Student: The target is the 16S rRNA processing protein RimM from a Bacillota bacterium, possibly just one domain.

Target: MVNELTLLIPIAMKSVVTANLRQELTDEIQEGISQMDLEIQQIEFQGRRALSALEREDLKSAMAFRGRIEEEKKKRTDMKSELLAKIEEINALPEGTEIQRGTVQAQVVVAPGTDLAALSRSELLIKDGIILEIRSETK

Starting minibinder: MSSRRDREKRTAIRIALMFIIEFFRFIRRRRERRAERAKEKGMSEEEIEEEEEKDMRIIIRIMLELWEGVEEQ

The predicted pose of the binder on its target:
Amino acid sequence: MVNELTLLIPIAMKSVVTANLRQELTDEIQEGISQMDLEIQQIEFQGRRALSALEREDLKSAMAFRGRIEEEKKKRTDMKSELLAKIEEINALPEGTEIQRGTVQAQVVVAPGTDLAALSRSELLIKDGIILEIRSETK
Amino acid sequence: MSSRRDREKRTAIRIALMFIIEFFRFIRRRRERRAERAKEKGMSEEEIEEEEEKDMRIIIRIMLELWEGVEEQ
Repeated sequence: MVNELTLLIPIAMKSVVTANLRQELTDEIQEGISQMDLEIQQIEFQGRRALSALEREDLKSAMAFRGRIEEEKKKRTDMKSELLAKIEEINALPEGTEIQRGTVQAQVVVAPGTDLAALSRSELLIKDGIILEIRSETK
Repeated sequence: MSSRRDREKRTAIRIALMFIIEFFRFIRRRRERRAERAKEKGMSEEEIEEEEEKDMRIIIRIMLELWEGVEEQ
């Protein structure tokens, strides 16, 4: 008779906000902003060409399609605004703040008497790529 | 350098594909509205054919313009 089971459980990964993490997050967001700017430029460039061709055939259809173009630009402009606000949030986090960065699967052996709730409260605390602390209520 | 130019070209292609998709959706809606008007108001076969030929000319011209725009990137 088997009296033990091995389970996979998710445990939290938290990162300590450092100057390095702040810069890493900001760099990722700046790349997203740069991509939005590039997409807006391409929408304007290609949209102008498409509109010019459509205007020669049907002015009413060109006016309707212009609205579609502006809608696609607005999606990128709105995303860019959201990303800029995210940079402000990151810059406002005090160093030492712990932020949730996802989970990892941990392999655990359970048996009668195991406290599953305590296991699921385990966390990995990471600072600049190094496990700083493993928080566990059990062994 | 070549990584940046590659990114710009991939973005240009992606935006062109977005326009192609949106343009086909736009043309489909035009055809649907045309069919409804023809049912309600009785459009002639000549009028329907003229509108479909116009749609085809627009499709070809738009595809050519988008292709040329991508090549300029």

How do they fit together?

Tutor: Every structure and outcome here is computed, with no affinity measurements behind it. Two binder helices lie against a largely helical site. The first runs from the target's E31 past I43 to F65, while the second faces the target's R49, A50, L54 and E57.

Student: The first mutant combines I15→K, F23→L and E65→S. What do the original residues touch?

Tutor: I15 rests against the target's E39, Q42, I43 and Q46, F23 meets its F65, and E65 pairs with its R49. The mutant is predicted to bind far worse, with no reliable placement. Burying lysine at 15 may be costly, though the edits aren't separated.

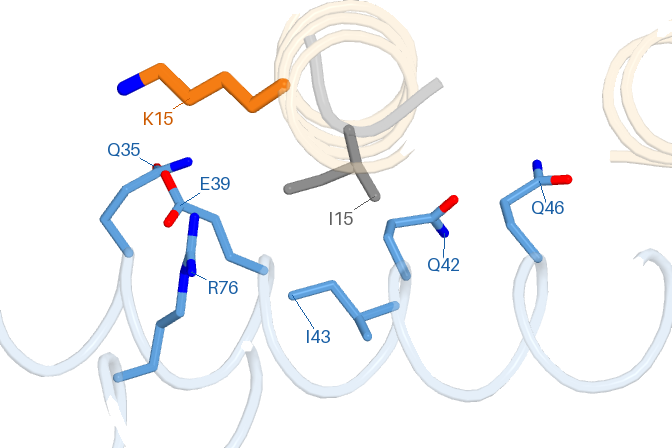
Binder edit I15→K near target E39, Q42, I43 and Q46, with the old side chain gray, the new orange and target residues blue. The close-ups each come from a single predicted structure, whose polar contacts are dashed; the text counts only contacts that most of the models share.

Student: What about A16→S, F19→D and R57→F?

Tutor: A16's backbone hydrogen-bonds to the target's Q46, F19 nestles among its I43, Q46, G47, F65 and I69, and R57 pairs with its E57. The calculation strongly disfavors this mutant and finds no dependable pose. Aspartate in F19's greasy pocket is the likeliest problem.

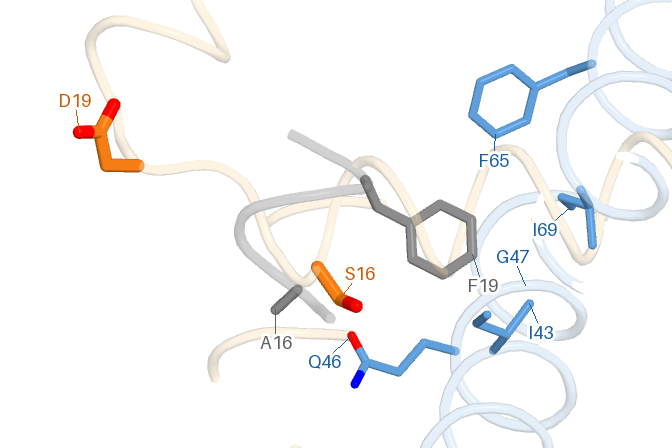
F19→D and A16→S overlaid on the earlier pose, near target I43, Q46, F65 and I69.

Student: And R61→N alone?

Tutor: R61 touches the target's A53 and forms a salt bridge with its E57, but lies near its positive R56. The predicted effect is neutral. Asparagine hydrogen-bonds to that glutamate, so lost attraction and relieved repulsion may cancel. The starting design remains the working design.

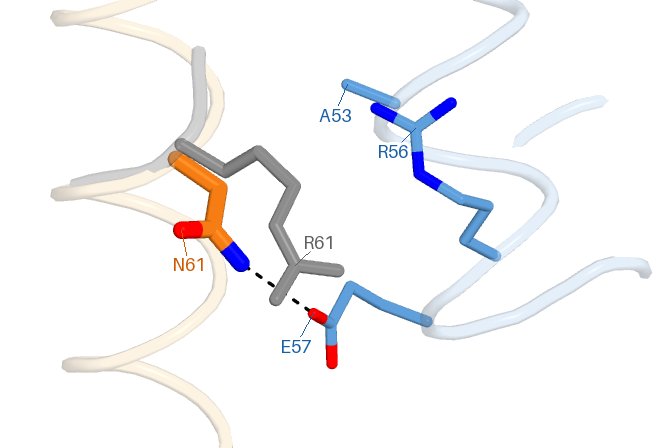
R61→N beside target A53, R56 and E57.

Student: How does T11→Y fare?

Tutor: T11 hydrogen-bonds to the target's Q35 and lies against its L38 and E39. Tyrosine is predicted to diminish binding sharply, leaving no trustworthy pose. The ring probably fits poorly where the helices run close.

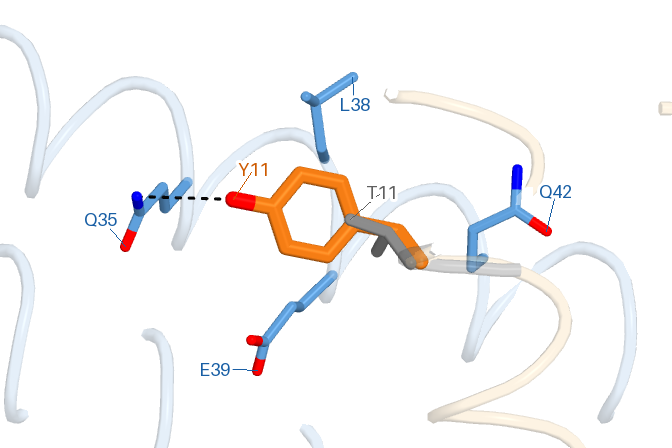
T11→Y beside target Q35, L38, E39 and Q42.

Student: Suppose we make M18→I, F23→H and F26→R.

Tutor: M18 touches the target's E72, F23 its F65, and F26 its S61, A64 and F65. Predicted binding is about unchanged. I18 makes only glancing contact, H23 keeps the old partner, and R26 bonds to the target's D58 and S61. Those polar links may offset the lost aromatic packing.

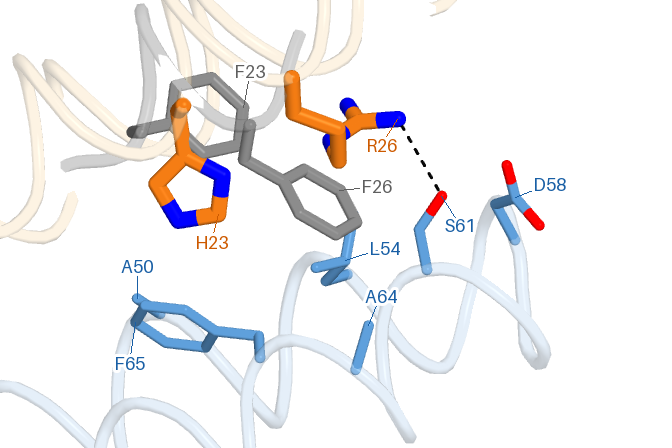
F26→R and F23→H near target D58, S61, A64 and F65.

Student: Next come A16→V, R30→H and I58→V.

Tutor: A16's backbone bonds to the target's Q46, R30 to its D58 and S61, and I58 covers its L54 and E57. This mutant is predicted to bind worse. V16 leans on that glutamine, H30 hardly reaches its partners, and V58 loses the leucine. Shorter reach at 30 and 58 could be responsible.

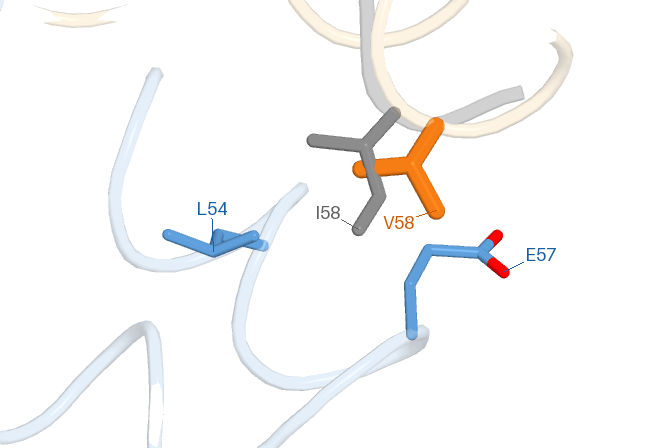
I58→V beside target L54 and E57.

Student: What does R7→K do?

Tutor: R7 hydrogen-bonds to the target's S34, Q35 and E31 backbone. The calculation has no real preference. Lysine forms a salt bridge with that glutamate and touches the target's Q35 and L38, apparently an even trade.

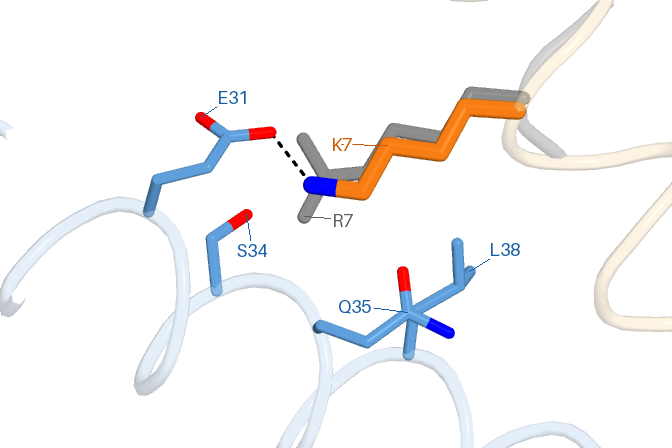
R7→K beside target E31, S34, Q35 and L38.

Student: Take F19→R, F23→H and R61→S.

Tutor: F19 fills the pocket by the target's I43 and F65, F23 touches that same phenylalanine, and R61 pairs with its E57. The predicted effect is strongly negative, with no credible pose. Since H23 and another polar residue at 61 were tolerated, suspicion falls on burying a charge at 19.

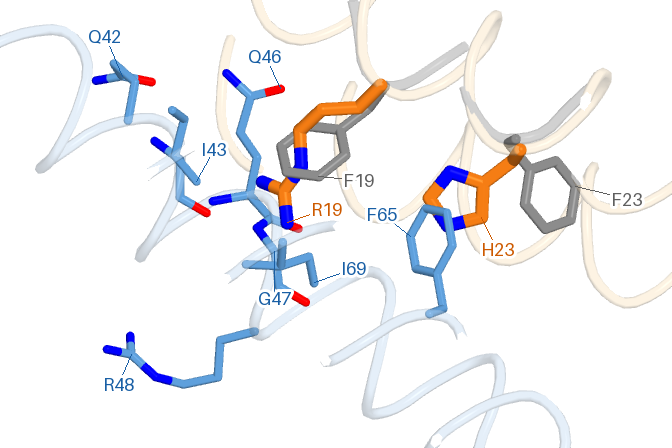
F19→R and F23→H overlaid on the earlier pose, near target I43, Q46, F65 and I69.

Student: How about E8→F, A12→G and Q73→L?

Tutor: E8 touches the target's L38, A12 meets its Q42 and Q46, and Q73 hydrogen-bonds to its Q42. The mutant is disfavored by the calculation. F8 keeps the leucine contact, but G12 no longer touches the target's Q42, and L73 cannot hydrogen-bond to it. Those losses may matter, as may glycine loosening the helix.

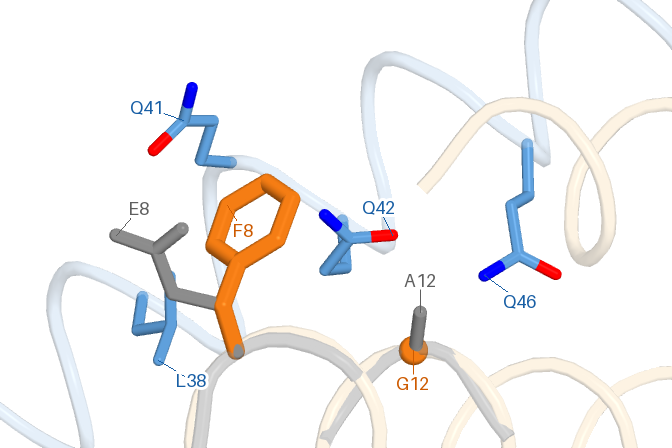
A12→G and E8→F near target L38, Q42 and Q46.

Student: Then T11→S, R57→A and G69→Q?

Tutor: T11 sits by the target's Q35, L38 and E39, R57 pairs with its E57, and G69 grazes its F45 and R49. Together the edits are predicted to diminish binding greatly. S11 hydrogen-bonds to the target's Q35 and Q42 but loses threonine's packing, A57 loses contact, and Q69 meets the target's F45, Q46 and R49. The losses may outweigh the gains, or glutamine may crowd the interface.

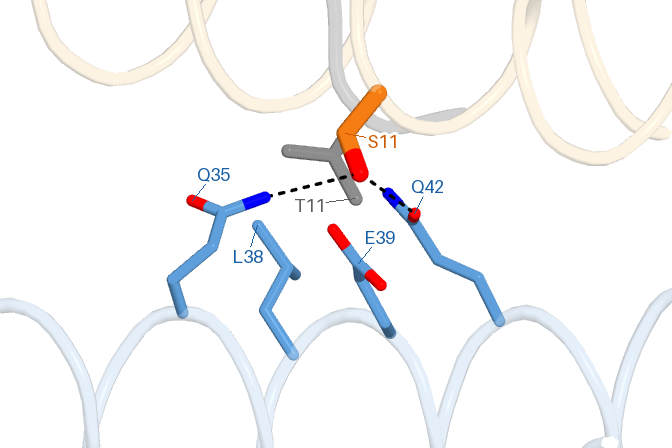
T11→S beside target Q35, L38, E39 and Q42.

Student: What happens with R14→A?

Tutor: R14 forms a salt bridge with the target's E39. Binding is predicted to stay much the same. Alanine makes no lasting contact, so that bridge seems dispensable, perhaps because water competes for both charges.

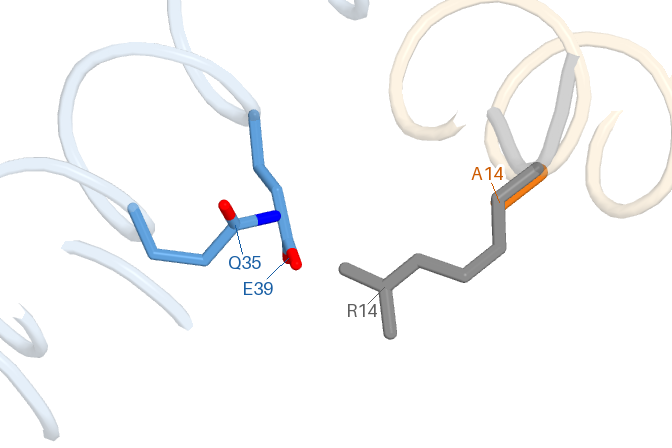
R14→A near target Q35 and E39.

Student: Consider E8→L, I15→Q and E72→Y.

Tutor: E8 touches the target's L38, I15 lies across its E39, Q42, I43 and Q46, and the binder's E72 pairs with its R49. The mutant is predicted to bind much worse. The pose shifts: L8 moves to the target's E31 and Q35, Q15 retains only its E39, and Y72 loses contact. Again a polar residue at 15 may unseat the helix, though the lost salt bridge could contribute.

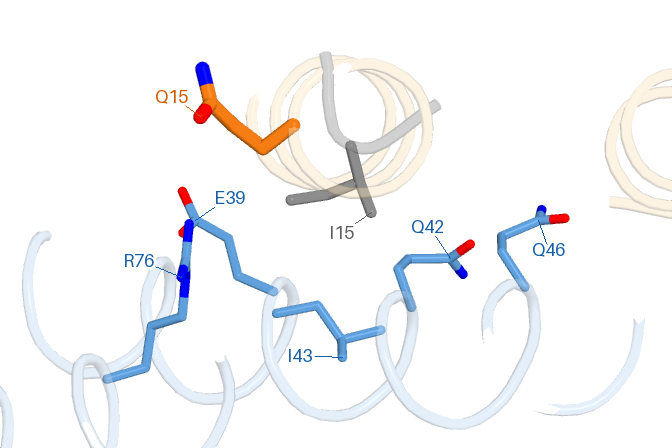
I15→Q near target E39, Q42, I43 and Q46.

Student: And G69→A by itself?

Tutor: G69 only brushes the target's F45 and R49. Alanine is favored by the calculation, and this mutant becomes the working design. A69 settles against the target's F45 and Q46. Its methyl probably fills a small gap, and may also steady the helix.

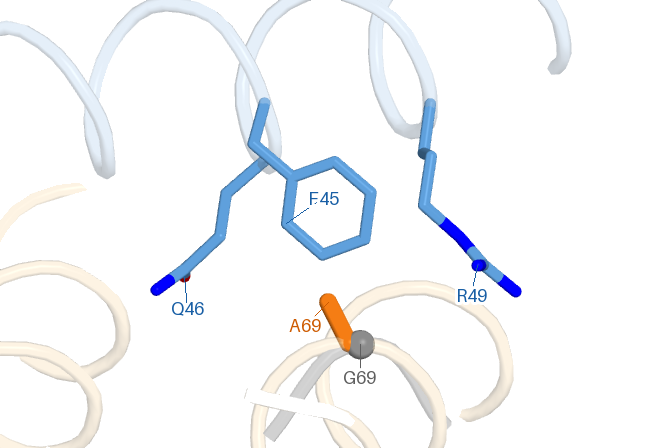
G69→A beside target F45, Q46 and R49.

Student: On that background, what of E22→L, F23→L and I62→V?

Tutor: E22 pairs with the target's R68 but sits near its negative E72. F23 now just skims the target's F65, and I62 touches its A50. The predicted effect is positive, so all three edits join the working design. L22 lies against the target's F65, while L23 and V62 keep similar contacts. Trading mixed electrostatics for hydrophobic contact at 22 is a plausible reason, though it isn't isolated.

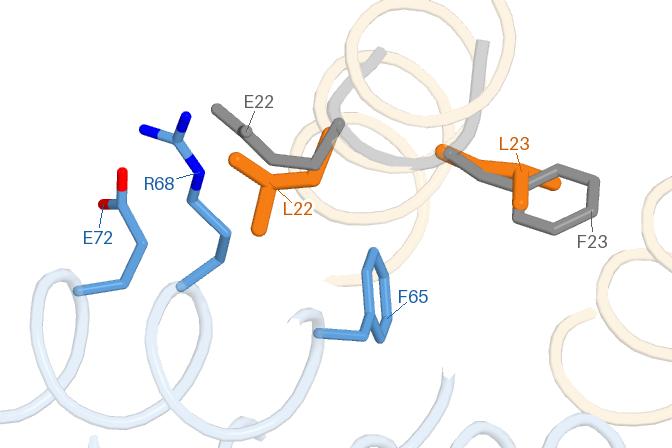
E22→L and F23→L near target F65, R68 and E72.

Student: How does F26→I compare?

Tutor: F26 covers the target's S61, A64 and F65. The predicted effect is negligible, so the working design stands. I26 keeps only the phenylalanine contact, and L22 switches to the target's R68. A ring at 26 appears optional.

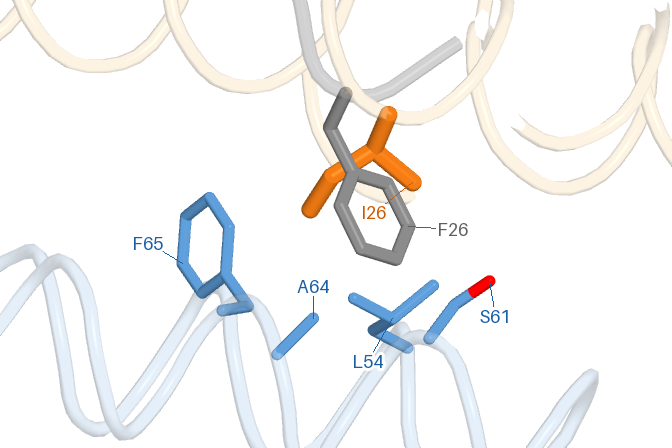
F26→I near target S61, A64 and F65.

Student: Now T11→Y together with R57→Y and E65→Q.

Tutor: T11 hydrogen-bonds to the target's Q35, while R57 and E65 form salt bridges with its E57 and R49. This combination is predicted to bind worse. Y11 touches the target's Q35 and L38 without the hydrogen bond, Y57 scarcely makes contact, and Q65 hydrogen-bonds to its R49. R7 also loses hydrogen bonds. Tyrosine can evidently fit at 11 here, but probably disturbs its neighbors, and the lost salt bridges may add to the cost.

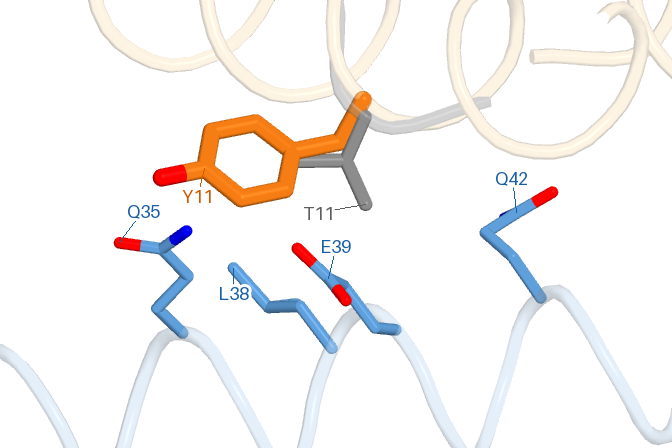
T11→Y near target Q35, L38, E39 and Q42.

Student: What about I15→V, F19→L and F26→I?

Tutor: I15 and F19 flank the target's I43 and Q46, and F26 covers its S61, A64 and F65. The calculation rates this about level with the working design, which is kept. V15 loses only the target's E39, L19 retains its Q46 and F65, and I26 keeps the old partners. Hydrophobic character seems to matter more than exact size.

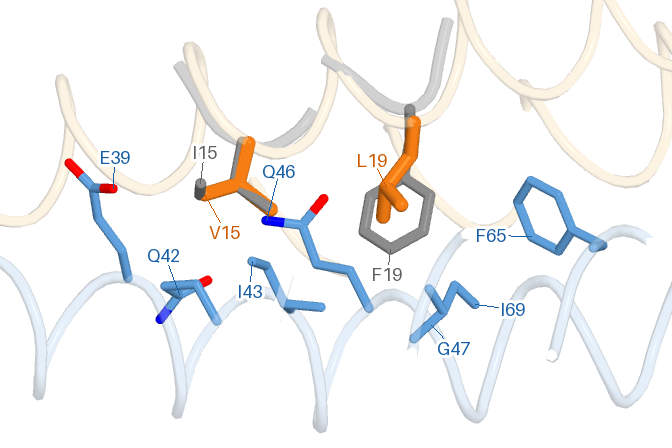
F19→L and I15→V near target Q42, I43, Q46 and F65.

Student: And I58→V, E68→L and A69→Q?

Tutor: I58 touches the target's L54 and E57, E68 pairs with its R49, and A69 meets its F45. The mutant is heavily disfavored by the calculation. V58 keeps its partners, L68 loses the salt bridge, and Q69 spreads across the target's F45, Q46 and R49. Both mutants with Q69 fare very badly, suggesting crowding, but contacts alone don't identify the cause.

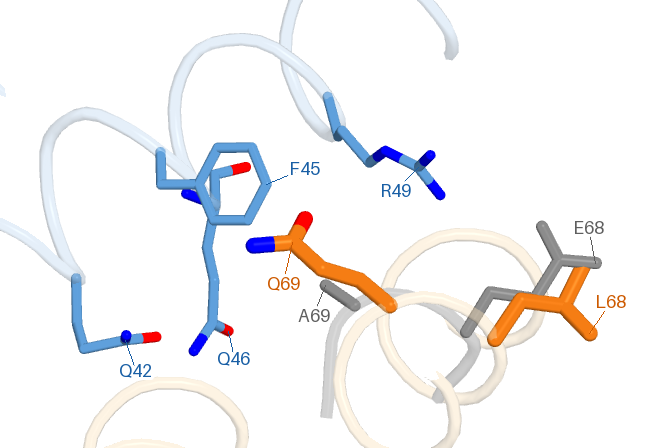
A69→Q and E68→L near target F45, Q46 and R49.

Student: Which design comes out best overall?

Tutor: The one carrying E22→L, F23→L, I62→V and G69→A. It is predicted to bind better than the start, with a confidently modelled interface.

Final design: MSSRRDREKRTAIRIALMFIILLFRFIRRRRERRAERAKEKGMSEEEIEEEEEKDMRIIIRVMLELWEAVEEQ

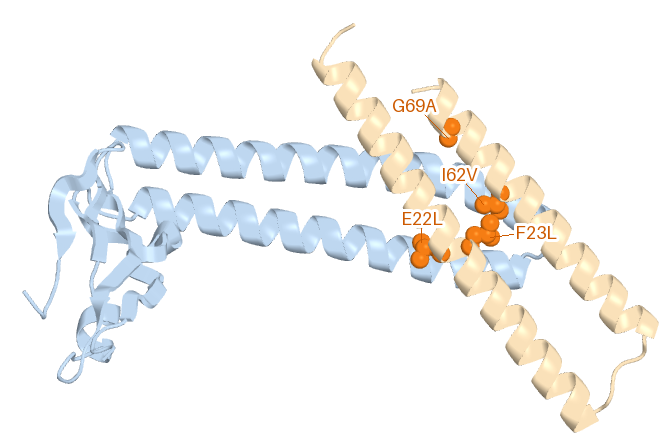
The final complex, with the target pale blue, the binder pale orange and side chains that differ from the start as orange spheres.

Student: So what does this target want from a binder?

Tutor: The predictions favor hydrophobic side chains at binder positions 15 and 19, around the target's I43, Q46 and F65, with some freedom in size. They favor threonine over tyrosine at 11, beside the target's Q35, and alanine over glycine at 69, against its F45. Leucine at 22 belongs to a favored combination. Binder positions 7, 14, 26 and 61 accept the substitutions tried.

On weaker evidence from combined edits, they favor keeping the binder's acidic 65, 68 and 72 around the target's R49, and its arginines 30 and 57 by the target's D58 and E57. They argue against charged or polar residues at 15 and 19, glycine at 12, and bulk at 11 or 69, even where a larger side chain adds contacts.